The binder covers a largely helical surface on a type II toxin-antitoxin system toxin of the RelE/ParE family. Here a hydrophobic patch built around a tryptophan lies beside acidic side chains.

Target sequence: MVLTLIKAPQAEADLIDIWLYVAEDQPVNADRLLDQLHEAAHLIAETPKMGVIRPSLGSDIRSFPVGNYILYYRIKSETLELVRVLSASRDVDSLNWWV

The binder is a 125-residue nanobody, which starts as: QVQLQESGGGLVQPGGSLRLSCAASGFTLSRRTMGWFRQAPGKEREFVAASISIINYTNYADSVKGRFTISTDNAKNTVYLQMNSLNSGDTAVYYCAAAKYIRLSAYRPSNYAYWGQGTQVTVSS

The predicted pose of the binder on its target:
Amino acid sequence: MVLTLIKAPQAEADLIDIWLYVAEDQPVNADRLLDQLHEAAHLIAETPKMGVIRPSLGSDIRSFPVGNYILYYRIKSETLELVRVLSASRDVDSLNWWV
Amino acid sequence: QVQLQESGGGLVQPGGSLRLSCAASGFTLSRRTMGWFRQAPGKEREFVAASISIINYTNYADSVKGRFTISTDNAKNTVYLQMNSLNSGDTAVYYCAAAKYIRLSAYRPSNYAYWGQGTQVTVSS
Repeated sequence: MVLTLIKAPQAEADLIDIWLYVAEDQPVNADRLLDQLHEAAHLIAETPKMGVIRPSLGSDIRSFPVGNYILYYRIKSETLELVRVLSASRDVDSLNWWV
Repeated sequence: QVQLQESGGGLVQPGGSLRLSCAASGFTLSRRTMGWFRQAPGKEREFVAASISIINYTNYADSVKGRFTISTDNAKNTVYLQMNSLNSGDTAVYYCAAAKYIRLSAYRPSNYAYWGQGTQVTVSS
């Protein structure tokens, strides 16, 4: 069963920030990157347990790497909630995951 | 849920002007690629104009450059199409559209996930 993908407001903001950052120099590459990130999120919605469990970040948080970025998500009953999309170098333990 | 509602269409004489409005709900339009398309009877839906408000980007089909202007009112979450110097070739149903997410490539209908129901513009002598 394929879960319905939902993007949390902060994940939407993360994706916009990534696009803006890349589009400054490489607009075509920015479009491609967002396509890749969204394609990965949809693939995760088909196989939600493929990401790595991240207990230190909170209950039910999982992560999945895509290039230099990591998708952070939760599995809910009929939805896959994309919570954050961050650079792989980001210190995620300092962020607030309780929403 | 995302909804788009066009308004402002009607009957106008050649050389006249109209302003179309597209009110958006369920998302913040300033952070998405927004487009206007049109479809005349018996023809495929064609690109008219697109904007990305957050970066002040606009793009126009060659057939409307200099006559049409796309703009946004972010406080009202509304995109506009000001149409001047109208001619019979502009007669069509005009559609407002929003992309799934921000992108620069904006001229294909397949880049857009959400569509309004359309508003008729008729230019008659």

Numbering is sequential along each chain, and edited residues always belong to the binder. Of its three binding loops, CDR1 meets target Ile16, CDR2 covers target Trp19 and Leu20, and CDR3 reaches target Trp19, Asp31, Leu34, Asp35 and His38. All structures and binding changes here come from computational modelling, and none is measured.

## Candidate 1: position 102

The edit is phenylalanine in place of Ile102, and the predicted direction of binding is downward. This CDR3 isoleucine rests against target Trp19. The variant cannot be placed reliably, so a poor fit for the larger ring is only an inference. The starting design remains the current lead.

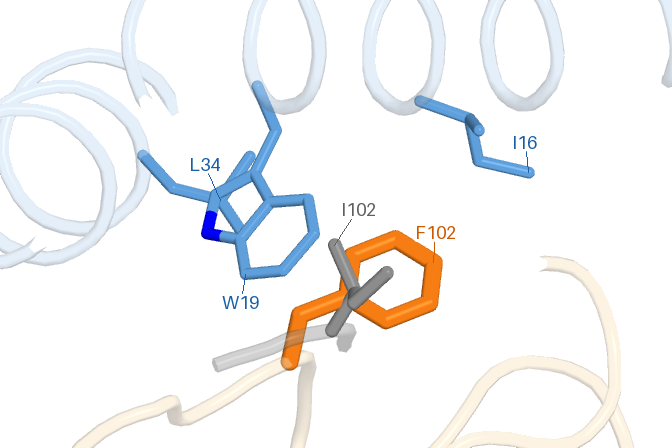
Phenylalanine (orange) in place of Ile102 (gray), with target Ile16, Trp19 and Leu34 (blue). Only one of the repeated predictions is pictured each time, with dashes for its possible hydrogen bonds; a bond that most other predictions lack is treated as absent in the text.

## Candidate 2: positions 31 and 107

With asparagine in place of Arg31 and leucine in place of Tyr107, the mutant looks like an improvement in predicted binding. Position 31, in CDR1, lies against target Ile16 before and after, while position 107, in CDR3, has no lasting contact in either form. Elsewhere, binder Leu104 gains packing against target Trp19, and binder Ser105 gains a hydrogen bond to target Asp31. The benefit may therefore be indirect, and neither edit can claim it alone. Both carry forward.

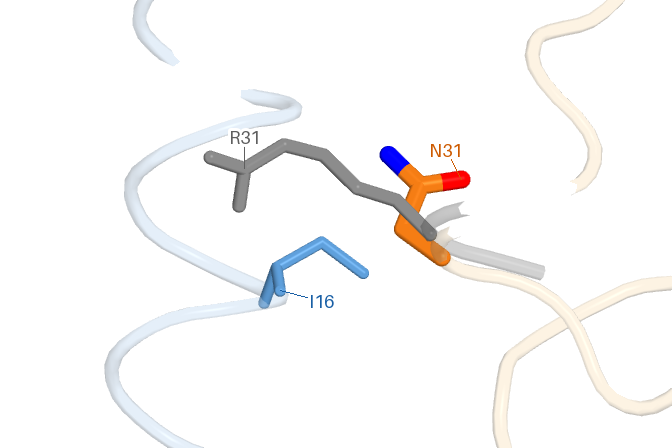
Asparagine in place of Arg31, with target Ile16.

## Candidate 3: positions 54 and 55

If you put proline in place of Ile54 and threonine in place of Ile55, predicted binding goes down. In the current lead, these CDR2 residues graze target Ile16 and lean on target Trp19, respectively. The new contacts are uncertain, but proline may distort the loop, and threonine offers less hydrophobic surface. Both isoleucines stay.

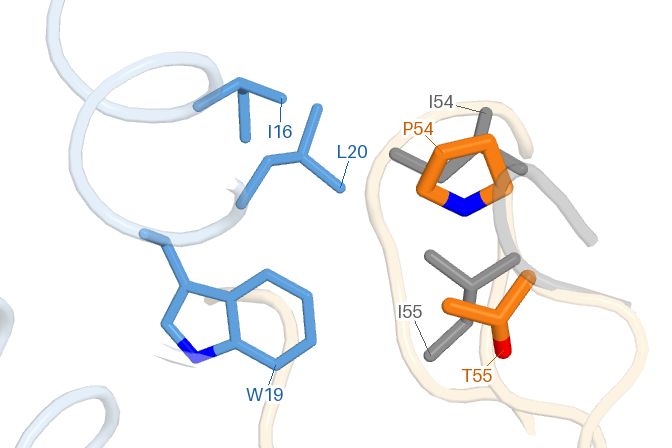
Proline and threonine in place of Ile54 and Ile55, overlaid on the earlier pose with target Ile16, Trp19 and Leu20.

## Candidate 4: position 105

Introducing arginine in place of Ser105 increases predicted affinity. This CDR3 position keeps its backbone hydrogen bond to target Asp31 but gives up the serine's additional bond, while binder Ile52 gains contact with target Trp19. A positive charge near an acidic surface plausibly repays the loss. The arginine joins the current lead.

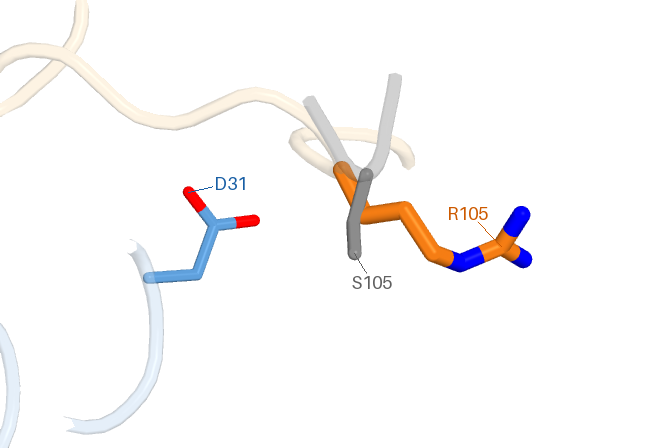
Arginine in place of Ser105, with target Asp31.

## Candidate 5: position 102

Built on the updated design, the variant with phenylalanine in place of Ile102 is predicted to engage the target far less strongly than the current lead. Isoleucine still sits against target Trp19, and the variant again has no dependable placement. Hydrophobicity alone seems insufficient here, and the edit is dropped.

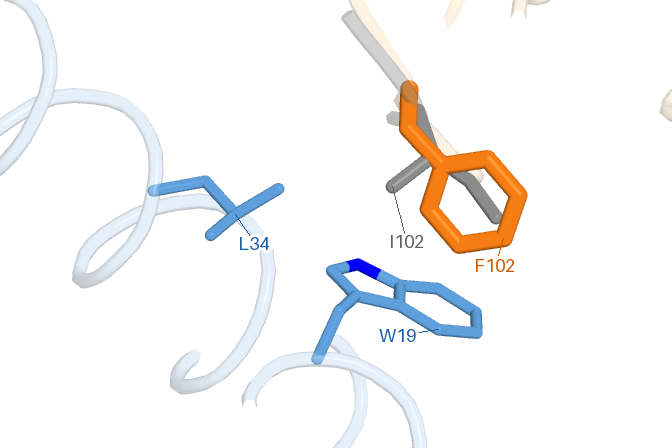
Phenylalanine in place of Ile102, with target Trp19 and Leu34.

## Candidate 6: position 102

Judged against the current lead, lysine in place of Ile102 confers greatly diminished predicted binding. No clear arrangement emerges, but replacing the isoleucine on target Trp19 would probably mean stripping water from a charged group, which is costly. Isoleucine stays.

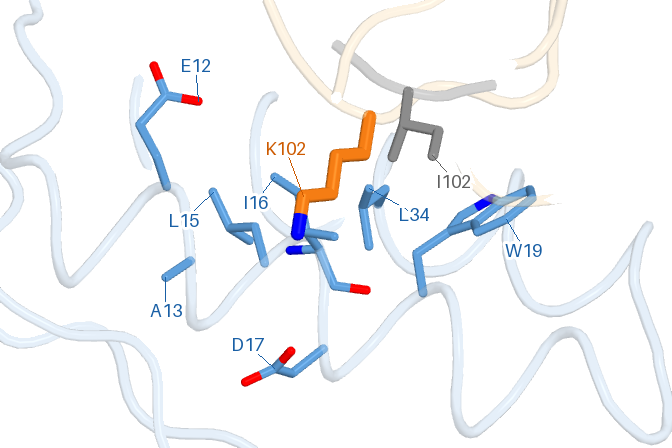
Lysine in place of Ile102, overlaid on the earlier pose with target residues including Ile16, Trp19 and Leu34.

## Candidate 7: positions 55 and 101

The edits are valine in place of Ile55 and arginine in place of Tyr101, and the predicted direction is steeply downward. The CDR3 tyrosine lies against target Leu34, Asp35 and His38 and hydrogen-bonds to that aspartate, while the isoleucine touches target Trp19. Losing the ring or shortening the isoleucine could each loosen packing, though the new geometry is unresolved. Neither edit is kept.

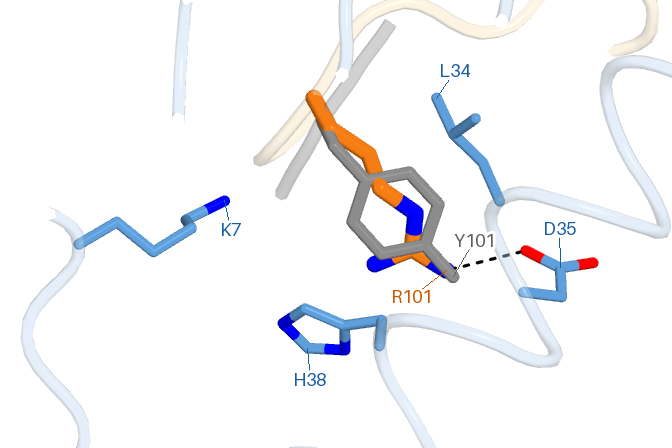
Arginine in place of Tyr101, with target Lys7, Leu34, Asp35 and His38.

## Candidate 8: positions 32 and 103

With leucine in place of Arg32 and asparagine in place of Arg103, the mutant looks like a long step backward in predicted binding. Binder Arg32, in CDR1, only brushes target Glu12, whereas binder Arg103, in CDR3, rests on target Asp31 and forms a salt bridge with target Asp35. That bridge is the likelier loss, but paired edits and an uncertain structure leave the question open. Both arginines remain.

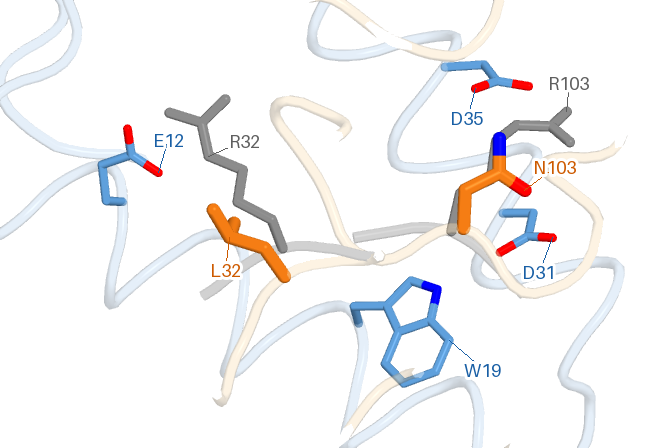
Leucine and asparagine in place of Arg32 and Arg103, overlaid on the earlier pose with target Glu12, Trp19, Asp31 and Asp35.

## Candidate 9: position 101

If you put serine in place of Tyr101, predicted binding falls sharply. Serine retains a hydroxyl but is probably too short to reach target Asp35 or cover target Leu34 and His38 as the tyrosine does. Its own contacts cannot be assigned, and tyrosine stays.

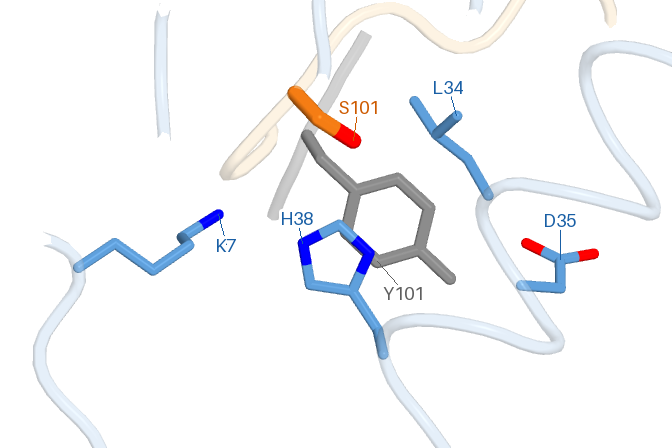
Serine in place of Tyr101, overlaid on the earlier pose with target Lys7, Leu34, Asp35 and His38.

## Candidate 10: positions 54 and 101

Introducing leucine in place of Ile54 and lysine in place of Tyr101 greatly decreases predicted affinity. The first edit reshapes a side chain that meets target Leu20, and the second exchanges the ring on target Leu34, Asp35 and His38 for a flexible, charged chain. No trustworthy complex results, although the serine variant suggests that losing tyrosine could suffice. Both edits are discarded.

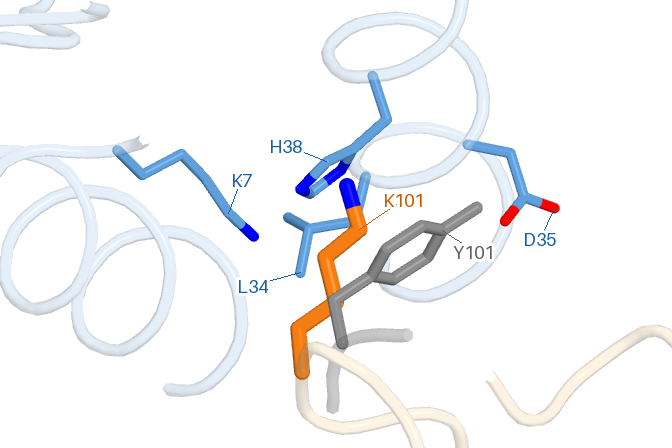
Lysine in place of Tyr101, overlaid on the earlier pose with target Lys7, Leu34, Asp35 and His38.

## Candidate 11: positions 31 and 104

The variant with tryptophan in place of Asn31 and asparagine in place of Leu104 is predicted to engage far less strongly than the current lead. Binder Asn31 touches target Ile16. Binder Leu104, in CDR3, contacts target Trp19 and Pro27, with a backbone hydrogen bond to target Asp31. Added bulk at 31 or lost hydrophobic packing at 104 could be responsible, but the variant's placement is unclear. The current lead stands.

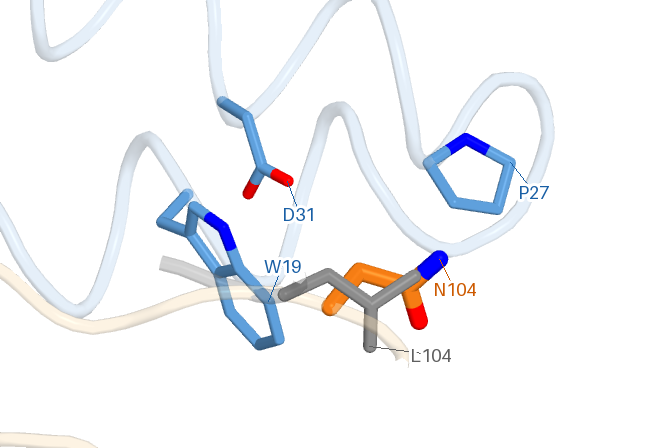
Asparagine in place of Leu104, with target Trp19, Pro27 and Asp31.

## Candidate 12: position 101

Judged against the current lead, leucine in place of Tyr101 confers much weaker predicted binding. The structure is uncertain, but leucine has neither a hydroxyl for target Asp35 nor a flat face for target Leu34 and His38. A merely hydrophobic side chain appears inadequate, and tyrosine is retained.

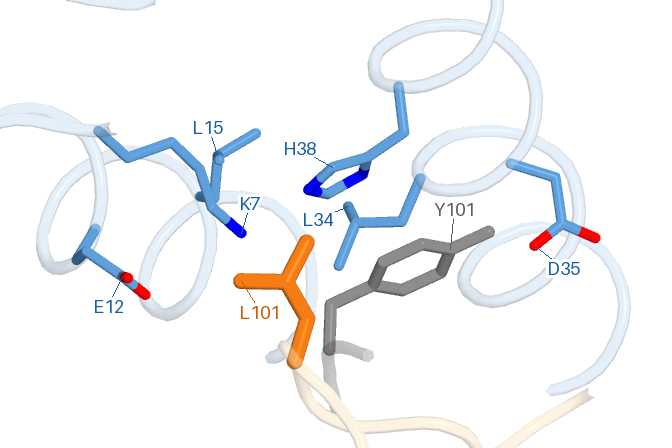
Leucine in place of Tyr101, overlaid on the earlier pose with target residues including Leu34, Asp35 and His38.

## Candidate 13: positions 101 and 102

The edits are histidine in place of Tyr101 and leucine in place of Ile102, and predicted binding heads sharply downward. Histidine preserves the tyrosine's packing partners and the hydrogen bond to target Asp35, while leucine keeps target Trp19 and adds target Ile16. Binder Arg32 now lies near the like-charged target Lys7, but the contacts do not readily explain so large a drop. Neither edit carries forward.

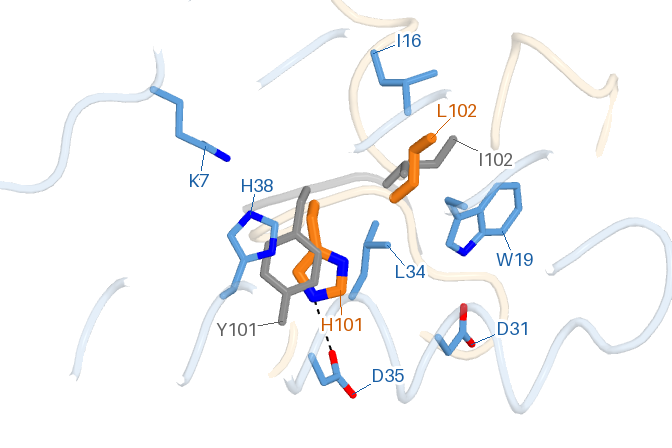
Histidine and leucine in place of Tyr101 and Ile102, with target residues including Ile16, Trp19, Asp35 and His38.

## Candidate 14: positions 101 and 104

With arginine in place of both Tyr101 and Leu104, the mutant looks like a major setback in predicted binding. The tyrosine's partners include target Leu34, and the leucine's include target Trp19 and Pro27. The new arrangement is unresolved, but positive charge seems a poor substitute for that packing, even with target aspartates nearby. Both edits are dropped.

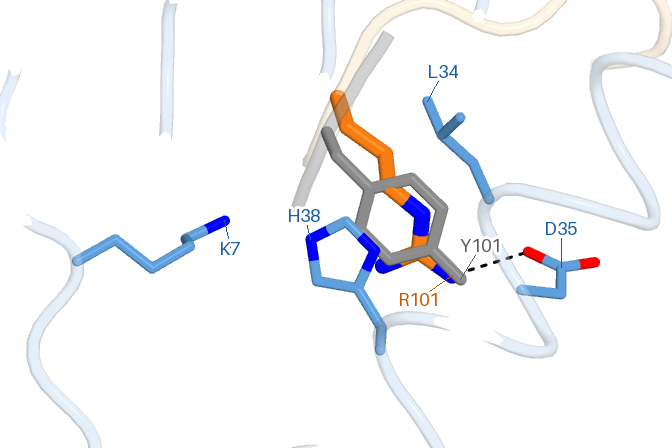
Arginine in place of Tyr101, with target Lys7, Leu34, Asp35 and His38.

## Candidate 15: position 102

If you put tyrosine in place of Ile102, predicted binding drops steeply. As with phenylalanine, no reliable complex emerges, suggesting that the space beside target Trp19 suits a compact, branched side chain better than a ring. Isoleucine stays.

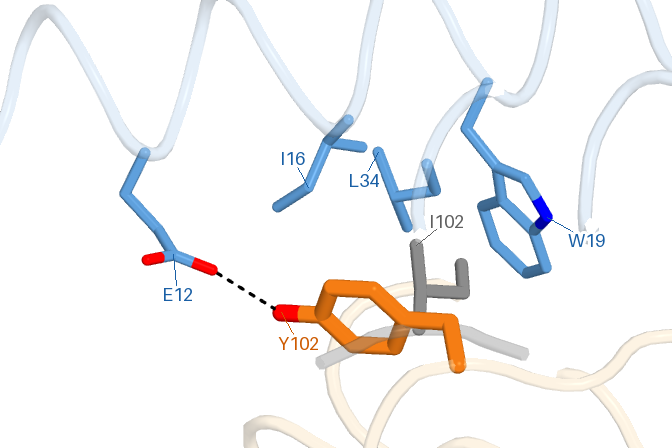
Tyrosine in place of Ile102, with target Glu12, Ile16, Trp19 and Leu34.

## Candidate 16: position 100

Introducing glutamate in place of Lys100 increases predicted affinity. This CDR3 lysine makes only glancing contact with target Lys7, another positive residue. Glutamate forms a backbone hydrogen bond with target Lys7, settles against target His38 and His42, and hydrogen-bonds to the latter. The reversed charge and added contacts plausibly outweigh the loss of packing between binder Ile52 and target Trp19. This candidate becomes the current lead.

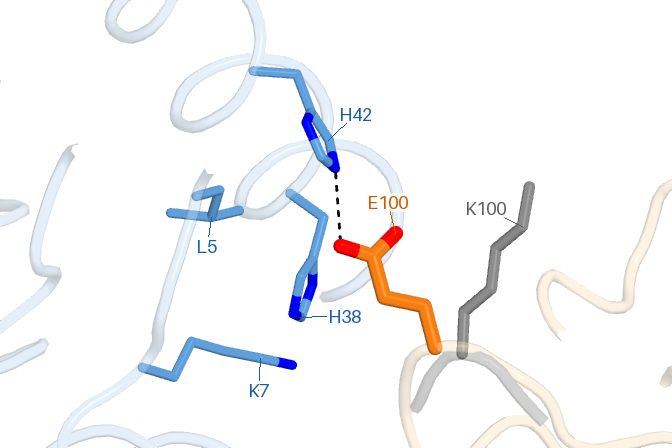
Glutamate in place of Lys100, with target Leu5, Lys7, His38 and His42.

## Candidate 17: positions 100 and 103

The variant with aspartate in place of Glu100 and asparagine in place of Arg103 is predicted to engage much more weakly than the current lead. Aspartate keeps the charge but may fall short of target His42, and asparagine cannot form the salt bridge to target Asp35. Without a settled structure, both explanations are tentative. Neither edit is kept.

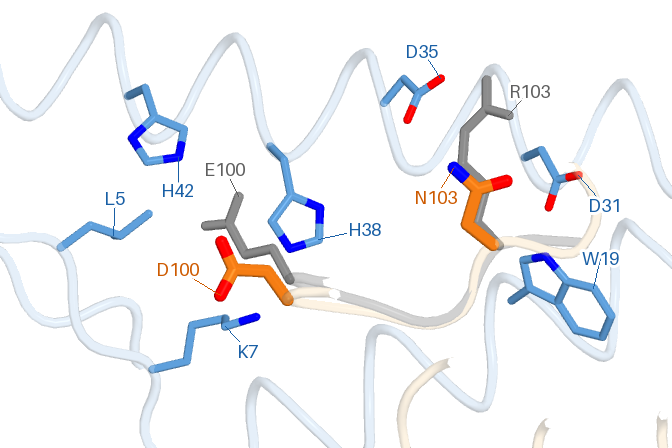
Aspartate and asparagine in place of Glu100 and Arg103, with target residues including Lys7, Asp31, Asp35 and His42.

## Candidate 18: positions 100 and 103

Judged against the current lead, aspartate in place of Glu100 with alanine in place of Arg103 confers greatly diminished predicted binding. Alanine lacks the length and charge that arginine presents to target Asp31 and Asp35. The placement is again doubtful, and the shorter acid's own effect remains unknown. The current lead is unchanged.

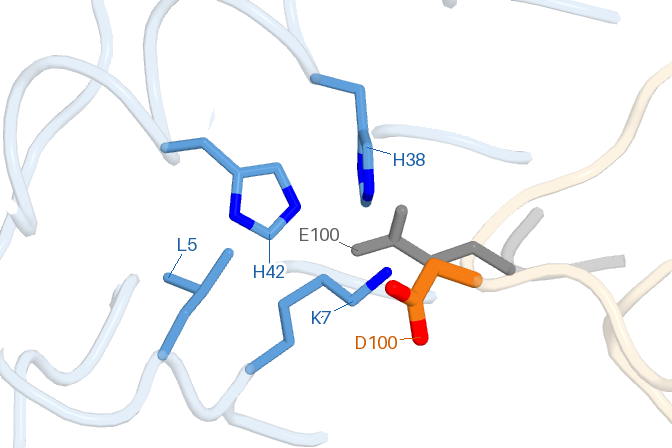
Aspartate in place of Glu100, with target Leu5, Lys7, His38 and His42.

## Candidate 19: position 103

The edit is asparagine in place of Arg103, and the predicted direction is strongly downward. Although its contacts are undetermined, this variant isolates position 103: losing the arginine could by itself account for candidates 8, 17 and 18. The likely cause is the missing salt bridge to target Asp35 and reduced packing against target Asp31. Arginine stays.

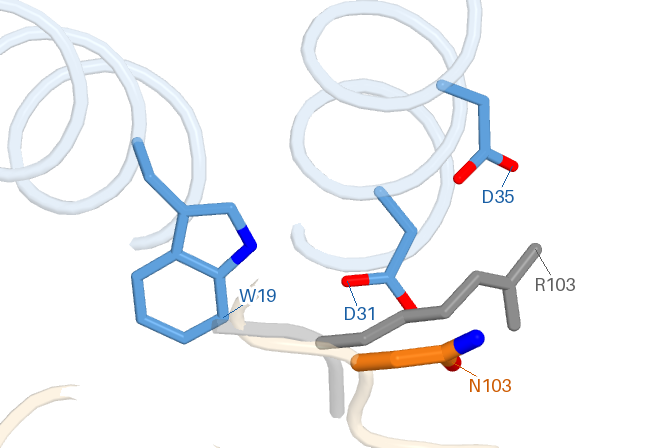
Asparagine in place of Arg103, overlaid on the earlier pose with target Trp19, Asp31 and Asp35.

## What this target wants

The best design is candidate 16, carrying Asn31, Glu100, Arg105 and Leu107. It is predicted to bind far better than the starting design, and its interface is modelled with confidence.

Final sequence: QVQLQESGGGLVQPGGSLRLSCAASGFTLSNRTMGWFRQAPGKEREFVAASISIINYTNYADSVKGRFTISTDNAKNTVYLQMNSLNSGDTAVYYCAAAEYIRLRALRPSNYAYWGQGTQVTVSS

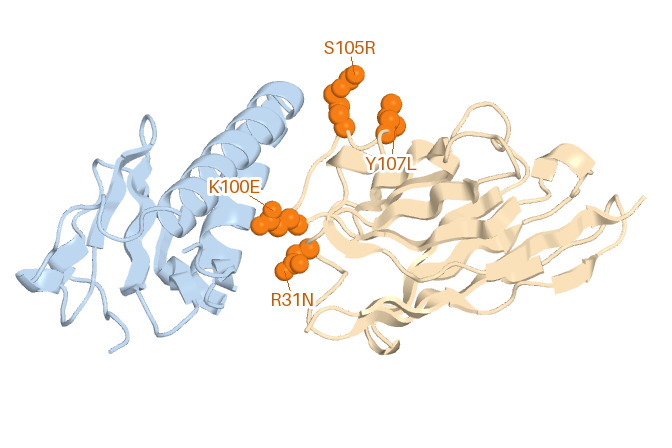
The final complex, with the target pale blue, the binder pale orange and side chains that differ from the start as orange spheres.

The predictions favor an interface carried mainly by CDR3. They prefer glutamate at 100 facing target Lys7, His38 and His42, and tyrosine at 101 combining ring packing with a hydrogen bond to target Asp35. Position 102 does best with a compact isoleucine against target Trp19, and positions 103 and 105 with long, positive arginines by target Asp35 and Asp31.

Binder Ile54, Ile55 and Leu104 add hydrophobic cover for target Leu20, Trp19 and Pro27, respectively, though they are edited only in pairs with other changes. In CDR1, Asn31 meets target Ile16, and Arg32 forms a salt bridge with target Glu12 despite lying near target Lys7.

The predictions argue against an aromatic ring or lysine at 102, a small or purely aliphatic residue at 101, and a short, neutral one at 103. They favor preserving those central side chains while matching the target's charges on either side, at 100 and 105.